# Building a nanobody around a tryptophan

A lone tryptophan sits on a helix of our target, a post-transcriptional regulator from Bacillales, with a lysine one turn before it and an aspartate just beyond the helix. What should a nanobody offer such a surface?

The target: MDMEGMSTAQLDENIQMMCNSKAEEFRLIGYENVTGKDIWNCVGSRYDKEGEPSLHKLVNDILSLKVTAFMNFMTISAYKGSTFD

The starting nanobody: EVQLVESGGGLVQPGGSLRLSCAASGFYFKGPSMSWVRQAPGKGLEWVATIDSFDGTIDYVDSVQGRFTISRDNAKKSLYLQMNSLRAEDTAVYYCARAYNESSPKTGNFDKRGQGTLVTVSS

Predicted complex (target, then binder):
């Protein structure tokens, strides 16, 4: 019900809220400067190989994201930036 | 496989307009932030505009603010740049680029870009 029947705009806002909530969770356990955008970038990057997620998969991936997986993503992403081939 | 293909470049007089397109394929288009960057002859890359993937926030380099408009069509997996009031200094190859870890659009931290489309602004 909560996810079904929602407009596209309402769905996007709920996804943003979940990402912001996950970021707060990580901040509370000591990982300062984590934002909802960082969470979104981390989760969204998984789908290059897996393809477009169902809504159920997207929600589950956000809610189940572990801080260790997130920190690994942030570390690897810092090394991949800045150069074009 | 990830692909970004730019089009819409050409020769135009100062004060003219062009609309650039970028067709994306091979990835979840809504995931990354999308940007336009450009490279003038003999110069480095310059960030031009970004539309954020998380909240849709749009930002432009000061030199194009008010003249260029970035937009994104998620259904068509396409990114656009409407360029109005073009100036000679806008002459460059324009690239469509994506990034997952962008905390600042000006840093140029892009993991994929297209081959570019040439815009020449000349009398």
């Amino acid at each position: 019900m909560d996810m079904e029947g929602m407009s596209t705009a309402q769905l996007d806002e709920n996804i943003q809220m979940m990402c912001n909530s996950k970021a707060e969770e990580f901040r509370l356990i000591g990982y300062e400067n984590v934002t909802g955008k960082d969470i979104w970038n981390c989760v969204g990057s998984r789908y290059d190989k897996e393809g477009e997620p169902s809504l159920h998969k997207l929600v589950n991936d956000i809610l189940s994201l572990k801080v260790t997986a997130f920190m690994n993503f942030m570390t690897i992403s810092a090394y991949k930036g800045s150069t074009f081939d | 496989e990830v692909q970004l293909v730019e089009s819409g470049g050409g020769l135009v007089q100062p004060g003219g307009s062009l609309r650039l397109s970028c067709a994306a394929s091979g990835f979840y288009f809504k995931g990354p932030s999308m940007s336009w960057v450009r490279q003038a002859p003999g110069k480095g890359l310059e960030w031009v505009a970004t539309i954020d993937s998380f909240d849709g926030t749009i930002d432009y380099v000061d030199s194009v603010q008010g003249r260029f408009t970035i937009s994104r069509d998620n259904a068509k997996k396409s990114l656009y740049l409407q360029m109005n009031s073009l100036r000679a200094e806008d002459t460059a190859v324009y690239y469509c680029a994506r990034a997952y870890n962008e905390s600042s659009p000006k840093t140029g931290n892009f993991d994929k870009r297209g081959q570019g489309t040439l815009v020449t602004v000349s009398s």

Every structure and outcome here is computed, with no affinity measurement behind it. Numbering is sequential along each chain, without an antibody scheme.

At the start, the binder's CDR1 and CDR2 loops surround that tryptophan, W40. Binder D52 pairs with the lysine, K37, and R98 in CDR3 with the aspartate, D48. Each trial mutates the best design so far, the current lead, and is judged against it.

## 1. S53M/Y100S

What happens with S53M/Y100S, in CDR2 and CDR3? The result is a poorer predicted binder. Methionine gives up serine's hydrogen bond to target W40, and S100 loses tyrosine's contacts with target N41, G44, S45 and D48. The pose shifts, and either mutation could be responsible.

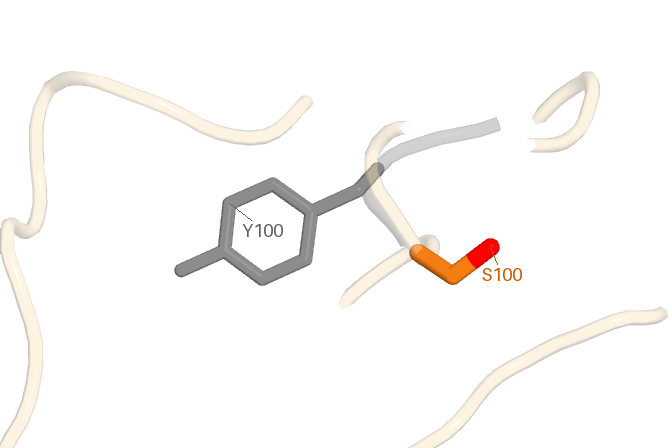
Y100S, with the old binder overlaid on the new pose: old side chains are gray, new ones orange, and target residues, when close enough to draw, blue. The close-ups each come from a single predicted structure, whose polar contacts are dashed; a bond that most other predictions lack is treated as absent in the text.

## 2. R98H

Does R98H, at the base of CDR3, make a difference? Predicted binding is about the same, and the lead stays. A hydrogen bond replaces the salt bridge to target D48, while the shifted pose pairs binder K77 with target E52. Arginine appears replaceable here.

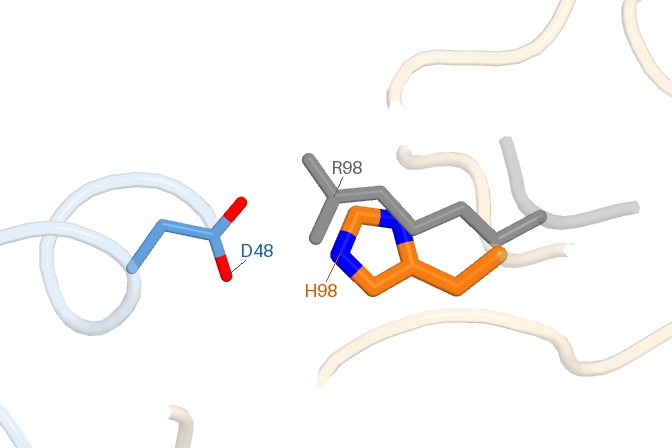
R98H beside target D48.

## 3. F54S/N101T/G108Y/N109S

How does F54S/N101T/G108Y/N109S fare across CDR2 and CDR3? It is a far poorer predicted binder. No reliable pose emerges, so we can read only the old contacts. Binder F54 lay among target Q16, C19, N20, G36, K37 and W40, a pocket serine could hardly fill. That is a plausible cause, although binder N101 and N109 also touched the target.

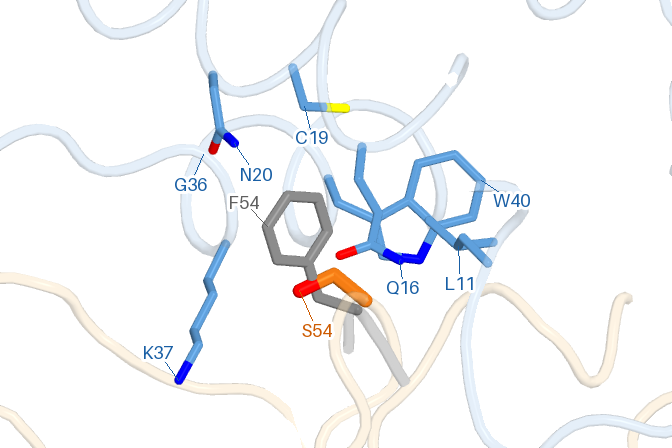
F54S with target L11, Q16, C19, N20, G36, K37 and W40.

## 4. R98H/Y100N

Suppose CDR3 takes R98H/Y100N: what then? We get a comparable predicted binder and keep the lead. Neither new residue holds a steady contact, and the shifted binder loses its packing against target F84. The contacts do not explain this tolerance, but they caution against calling binder Y100 essential.

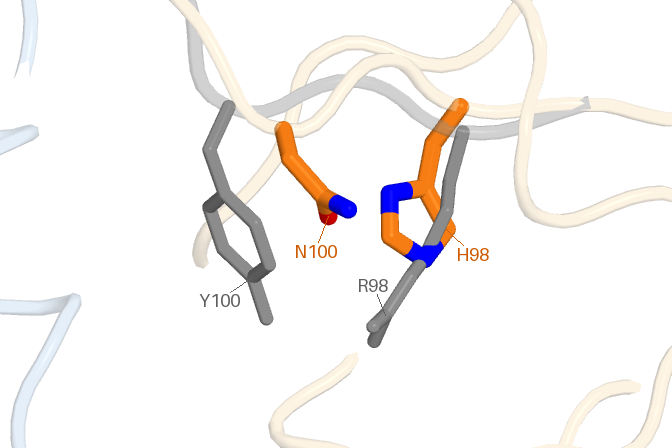
R98H/Y100N, with the old binder overlaid on the new pose.

## 5. E102D

Would shortening a CDR3 acid with E102D matter? Predicted binding is essentially unchanged, so the mutation is left behind. Both side chains carry the same charge and merely graze target K37 and N41.

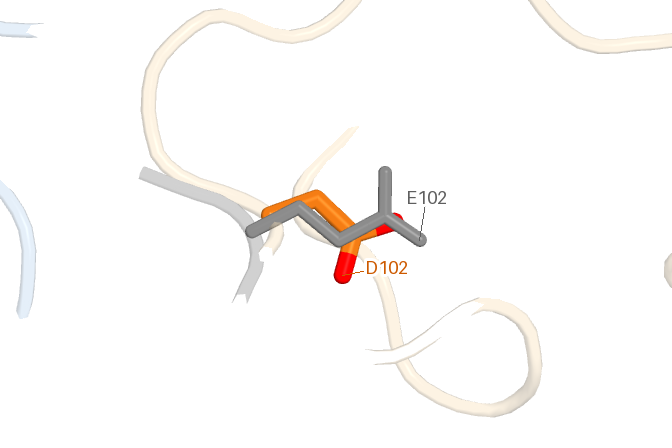
E102D, with no target residue near enough to draw.

## 6. F54W

What does the larger ring of F54W do in CDR2? It makes a better predicted binder, which becomes the current lead. Tryptophan keeps phenylalanine's packing partners and its backbone hydrogen bond to target Q16. Since the neighbors are the same, the broader indole probably fills the pocket more completely.

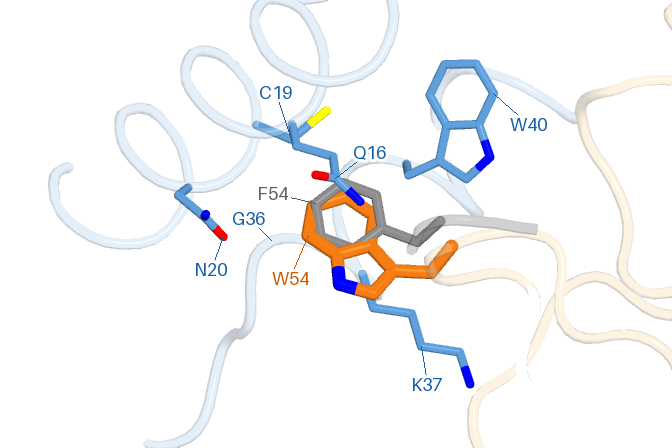
F54W among target Q16, C19, N20, G36, K37 and W40.

## 7. Y28F/K30R/G31S/G108L

Where does Y28F/K30R/G31S/G108L, mostly in CDR1, take us? This is a better predicted binder, and all four mutations carry forward.

Binder F28 retains packing against target W40, Y47, E52 and P53 and adds M3. Where the lead's K30 only brushed target W40, arginine hydrogen-bonds to the backbone of target M6 and Q10 and rests against M6 and L11. Binder S31 keeps glycine's backbone bond to W40, adding packing and a bond to target G44. Position 108 in CDR3 stays peripheral. The contacts point toward CDR1, without singling out a mutation.

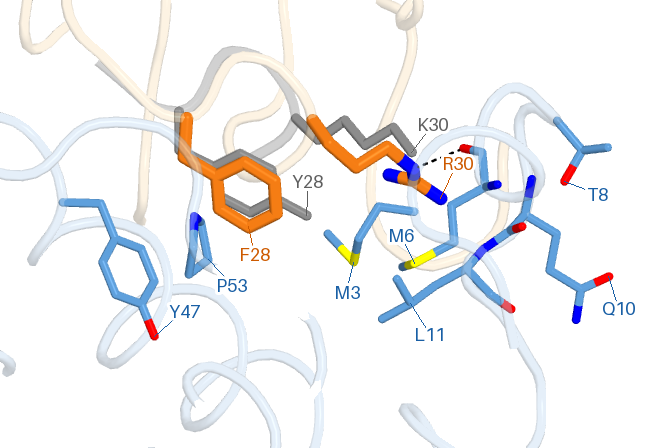
Y28F/K30R with target M3, M6, T8, Q10, L11, Y47 and P53.

## 8. S31F

What if CDR1 gains another ring through S31F? The variant is a poorer predicted binder. Phenylalanine lies against target W40, N41, G44 and S45, but the hydrogen bonds to W40 and G44 disappear and the pose moves. A small residue probably lets the loop approach this helix closely.

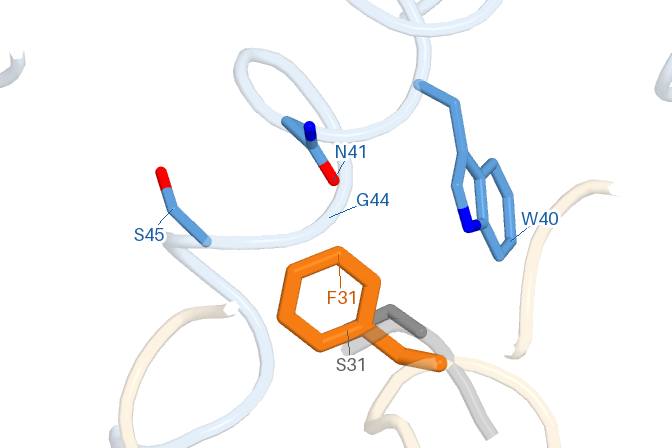
S31F against target W40, N41, G44 and S45.

## 9. W54T/N109S

And the smaller side chains of W54T/N109S? They give a far poorer predicted binder. Threonine still touches target L11, K37 and W40 but abandons Q16, C19, N20 and G36. Binder S109 preserves asparagine's hydrogen bond to the backbone of target K80, so suspicion falls mainly on the underfilled pocket.

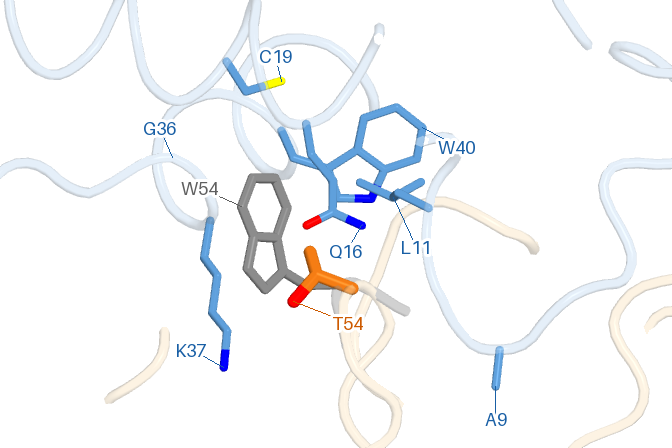
W54T with target A9, L11, Q16, C19, G36, K37 and W40.

## 10. G26D/S53R/Y100A/N109D

What follows when G26D/S53R/Y100A/N109D alters all three loops? A poorer predicted binder results. In a different pose, binder R53 still bonds to target W40 and adds a bond to G44 and a salt bridge to D48. Meanwhile, binder A100 loses packing against target G44, S45 and F73, binder D109 loses the bond to target K80, and position 26, already marginal, has no lasting contact. An attractive new salt bridge does not guarantee a net gain.

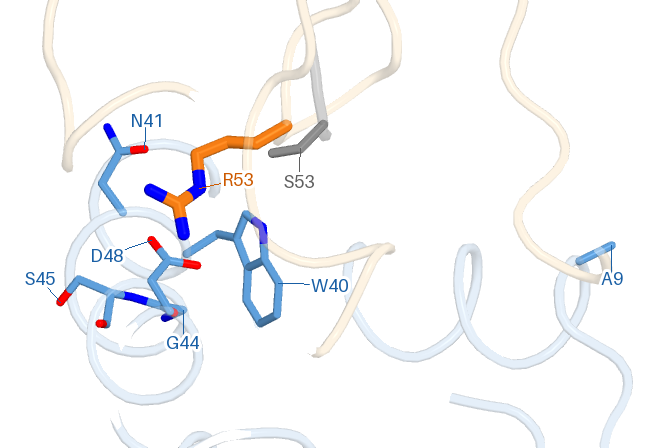
S53R with target A9, W40, N41, G44, S45 and D48.

## 11. F27V/F28M/D52N/Y100N

How would you rank F27V/F28M/D52N/Y100N? It is a far poorer predicted binder, with no dependable pose. Gone are three binder rings: F27 against target D48, F28 in the patch around target Y47, and Y100 along the helix. So is the charge that paired with target K37. Y100N was tolerated in trial 4, which hints at the other mutations, though the background differs.

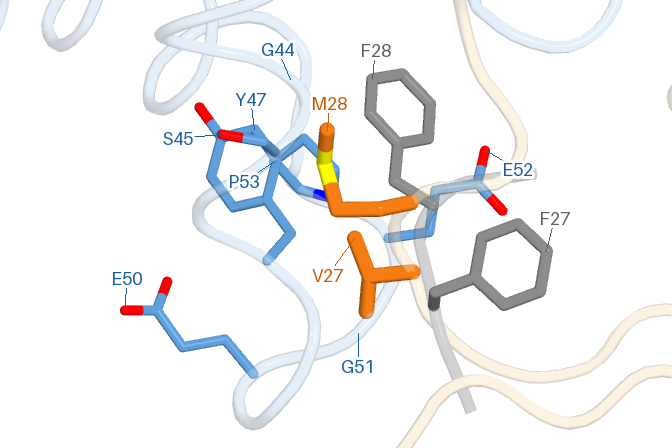
F27V/F28M overlaid on the earlier pose, near target G44, S45, Y47, E50, G51, E52 and P53.

## 12. S33D/S103D

What do two added acids, S33D/S103D, bring? They yield a better predicted binder, and both enter the current lead. In CDR1, D33 forms a salt bridge with target K37 where serine had no stable partner. In CDR3, position 103 has no steady contact before or after. The likely gain is a second carboxylate, alongside binder D52, for the target's lysine.

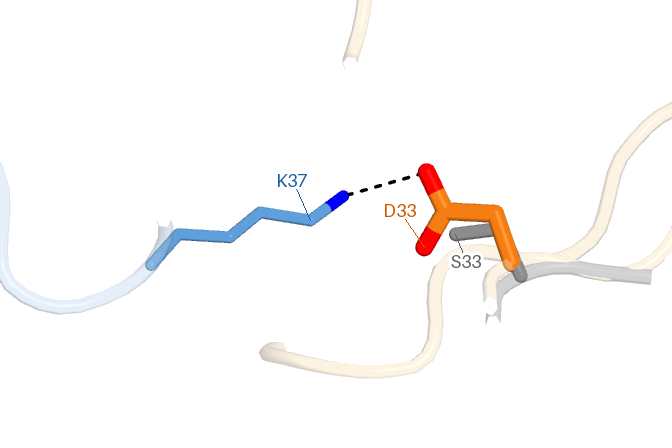
S33D beside target K37.

## 13. N109D

What about another acid in CDR3, N109D, by itself? This one makes a far poorer predicted binder. In the current lead, asparagine nestles against target S82 and hydrogen-bonds to its backbone; aspartate does neither. An amide can donate a hydrogen bond while a carboxylate cannot, which may explain the loss. Serine, also a donor, kept a backbone bond in trial 9.

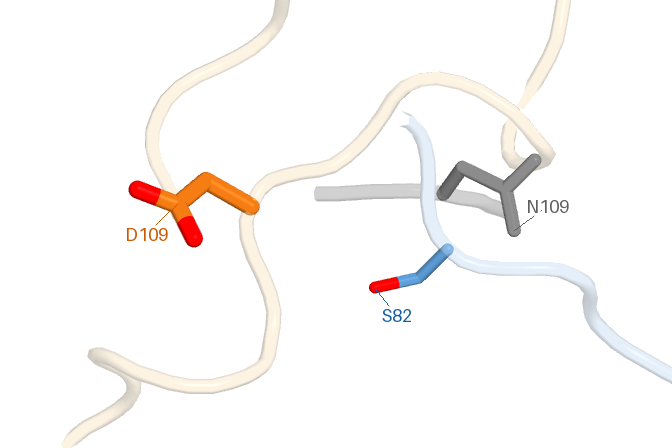
N109D near target S82, with the old binder overlaid on the new pose.

## 14. R30N/W54Y

How does the site receive R30N/W54Y? The pair produces a poorer predicted binder. Short N30 only skims target W40, losing arginine's bonds to the backbone of target M6, A9 and Q10. Tyrosine stays in the pocket, hydrogen-bonding to target Q16 and N20, but loses contact with L11. Both mutations may contribute.

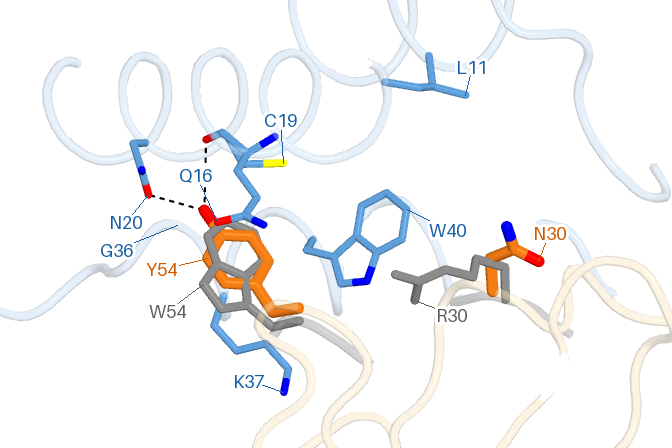
R30N/W54Y with target L11, Q16, C19, N20, G36, K37 and W40.

## 15. W54Q/G56M/Y100L/E102Q

What comes of W54Q/G56M/Y100L/E102Q, in CDR2 and CDR3? The design is a far poorer predicted binder. Glutamine at 54 reaches part of the pocket but misses target L11, C19 and N20. Binder M56 stays at the fringe, as glycine did, while L100 loses the helix contacts and Q102 leaves target K37. The pose shifts too, so the blame cannot be apportioned.

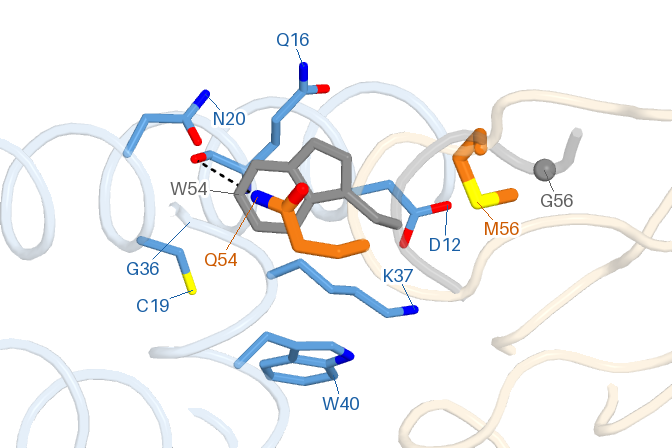
W54Q/G56M with target D12, Q16, C19, N20, G36, K37 and W40.

## 16. R30K

Does it matter which positive side chain CDR1 carries, as in R30K? It does: lysine gives a poorer predicted binder. It forms a salt bridge with target D12 and leans on W40, but surrenders the backbone bonds to target M6, A9 and Q10. Arginine's flat guanidinium can engage several carbonyls at once, which seems to count for more than charge alone.

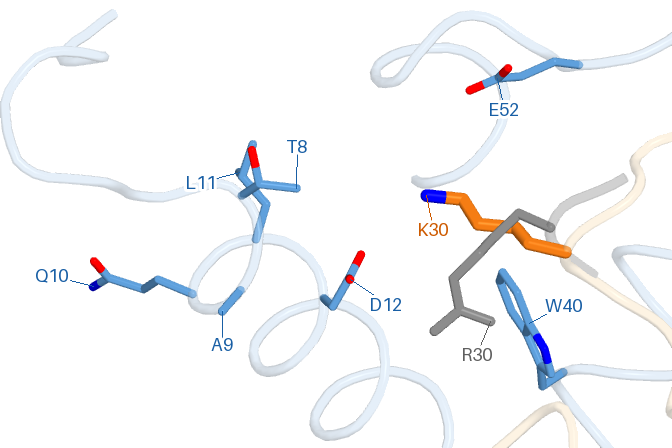
R30K with target T8, A9, Q10, L11, D12, W40 and E52.

## What does this target want?

The best design comes from trial 12. It carries Y28F/K30R/G31S/S33D/F54W/S103D/G108L and is a far better predicted binder than the start, with a confidently modelled interface.

Its sequence: EVQLVESGGGLVQPGGSLRLSCAASGFFFRSPDMSWVRQAPGKGLEWVATIDSWDGTIDYVDSVQGRFTISRDNAKKSLYLQMNSLRAEDTAVYYCARAYNEDSPKTLNFDKRGQGTLVTVSS

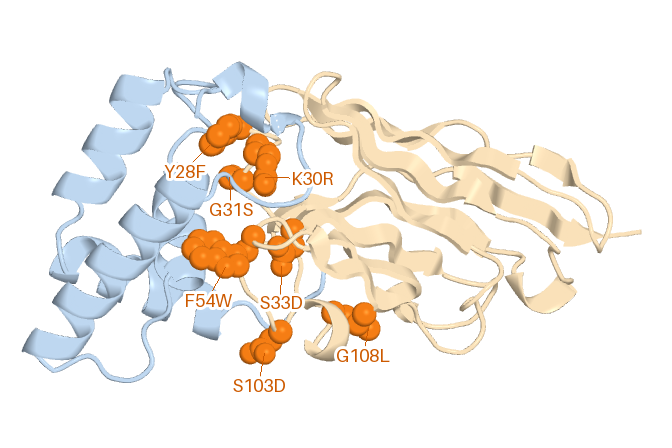
The final complex, with the target pale blue, the binder pale orange and side chains changed from the start as orange spheres.

The predictions favor a binder that encloses target W40 with CDR1 and CDR2. Position 54 wants a large aromatic, with tryptophan the best of those tried, and position 30 wants arginine to reach the target's N-terminal backbone. A small residue suits 31, and a neutral hydrogen-bond donor suits 109 in CDR3. Single mutations support each of these choices.

With less certainty, the predictions favor phenylalanine at 28 against target Y47 and P53, serine at 53, and acids at 33 and 52 around target K37. Binder positions 98, 100 and 102 tolerate some change.

They argue against small or flexible polar residues at 54, lysine at 30, a bulky ring at 31 and a negative charge at 109.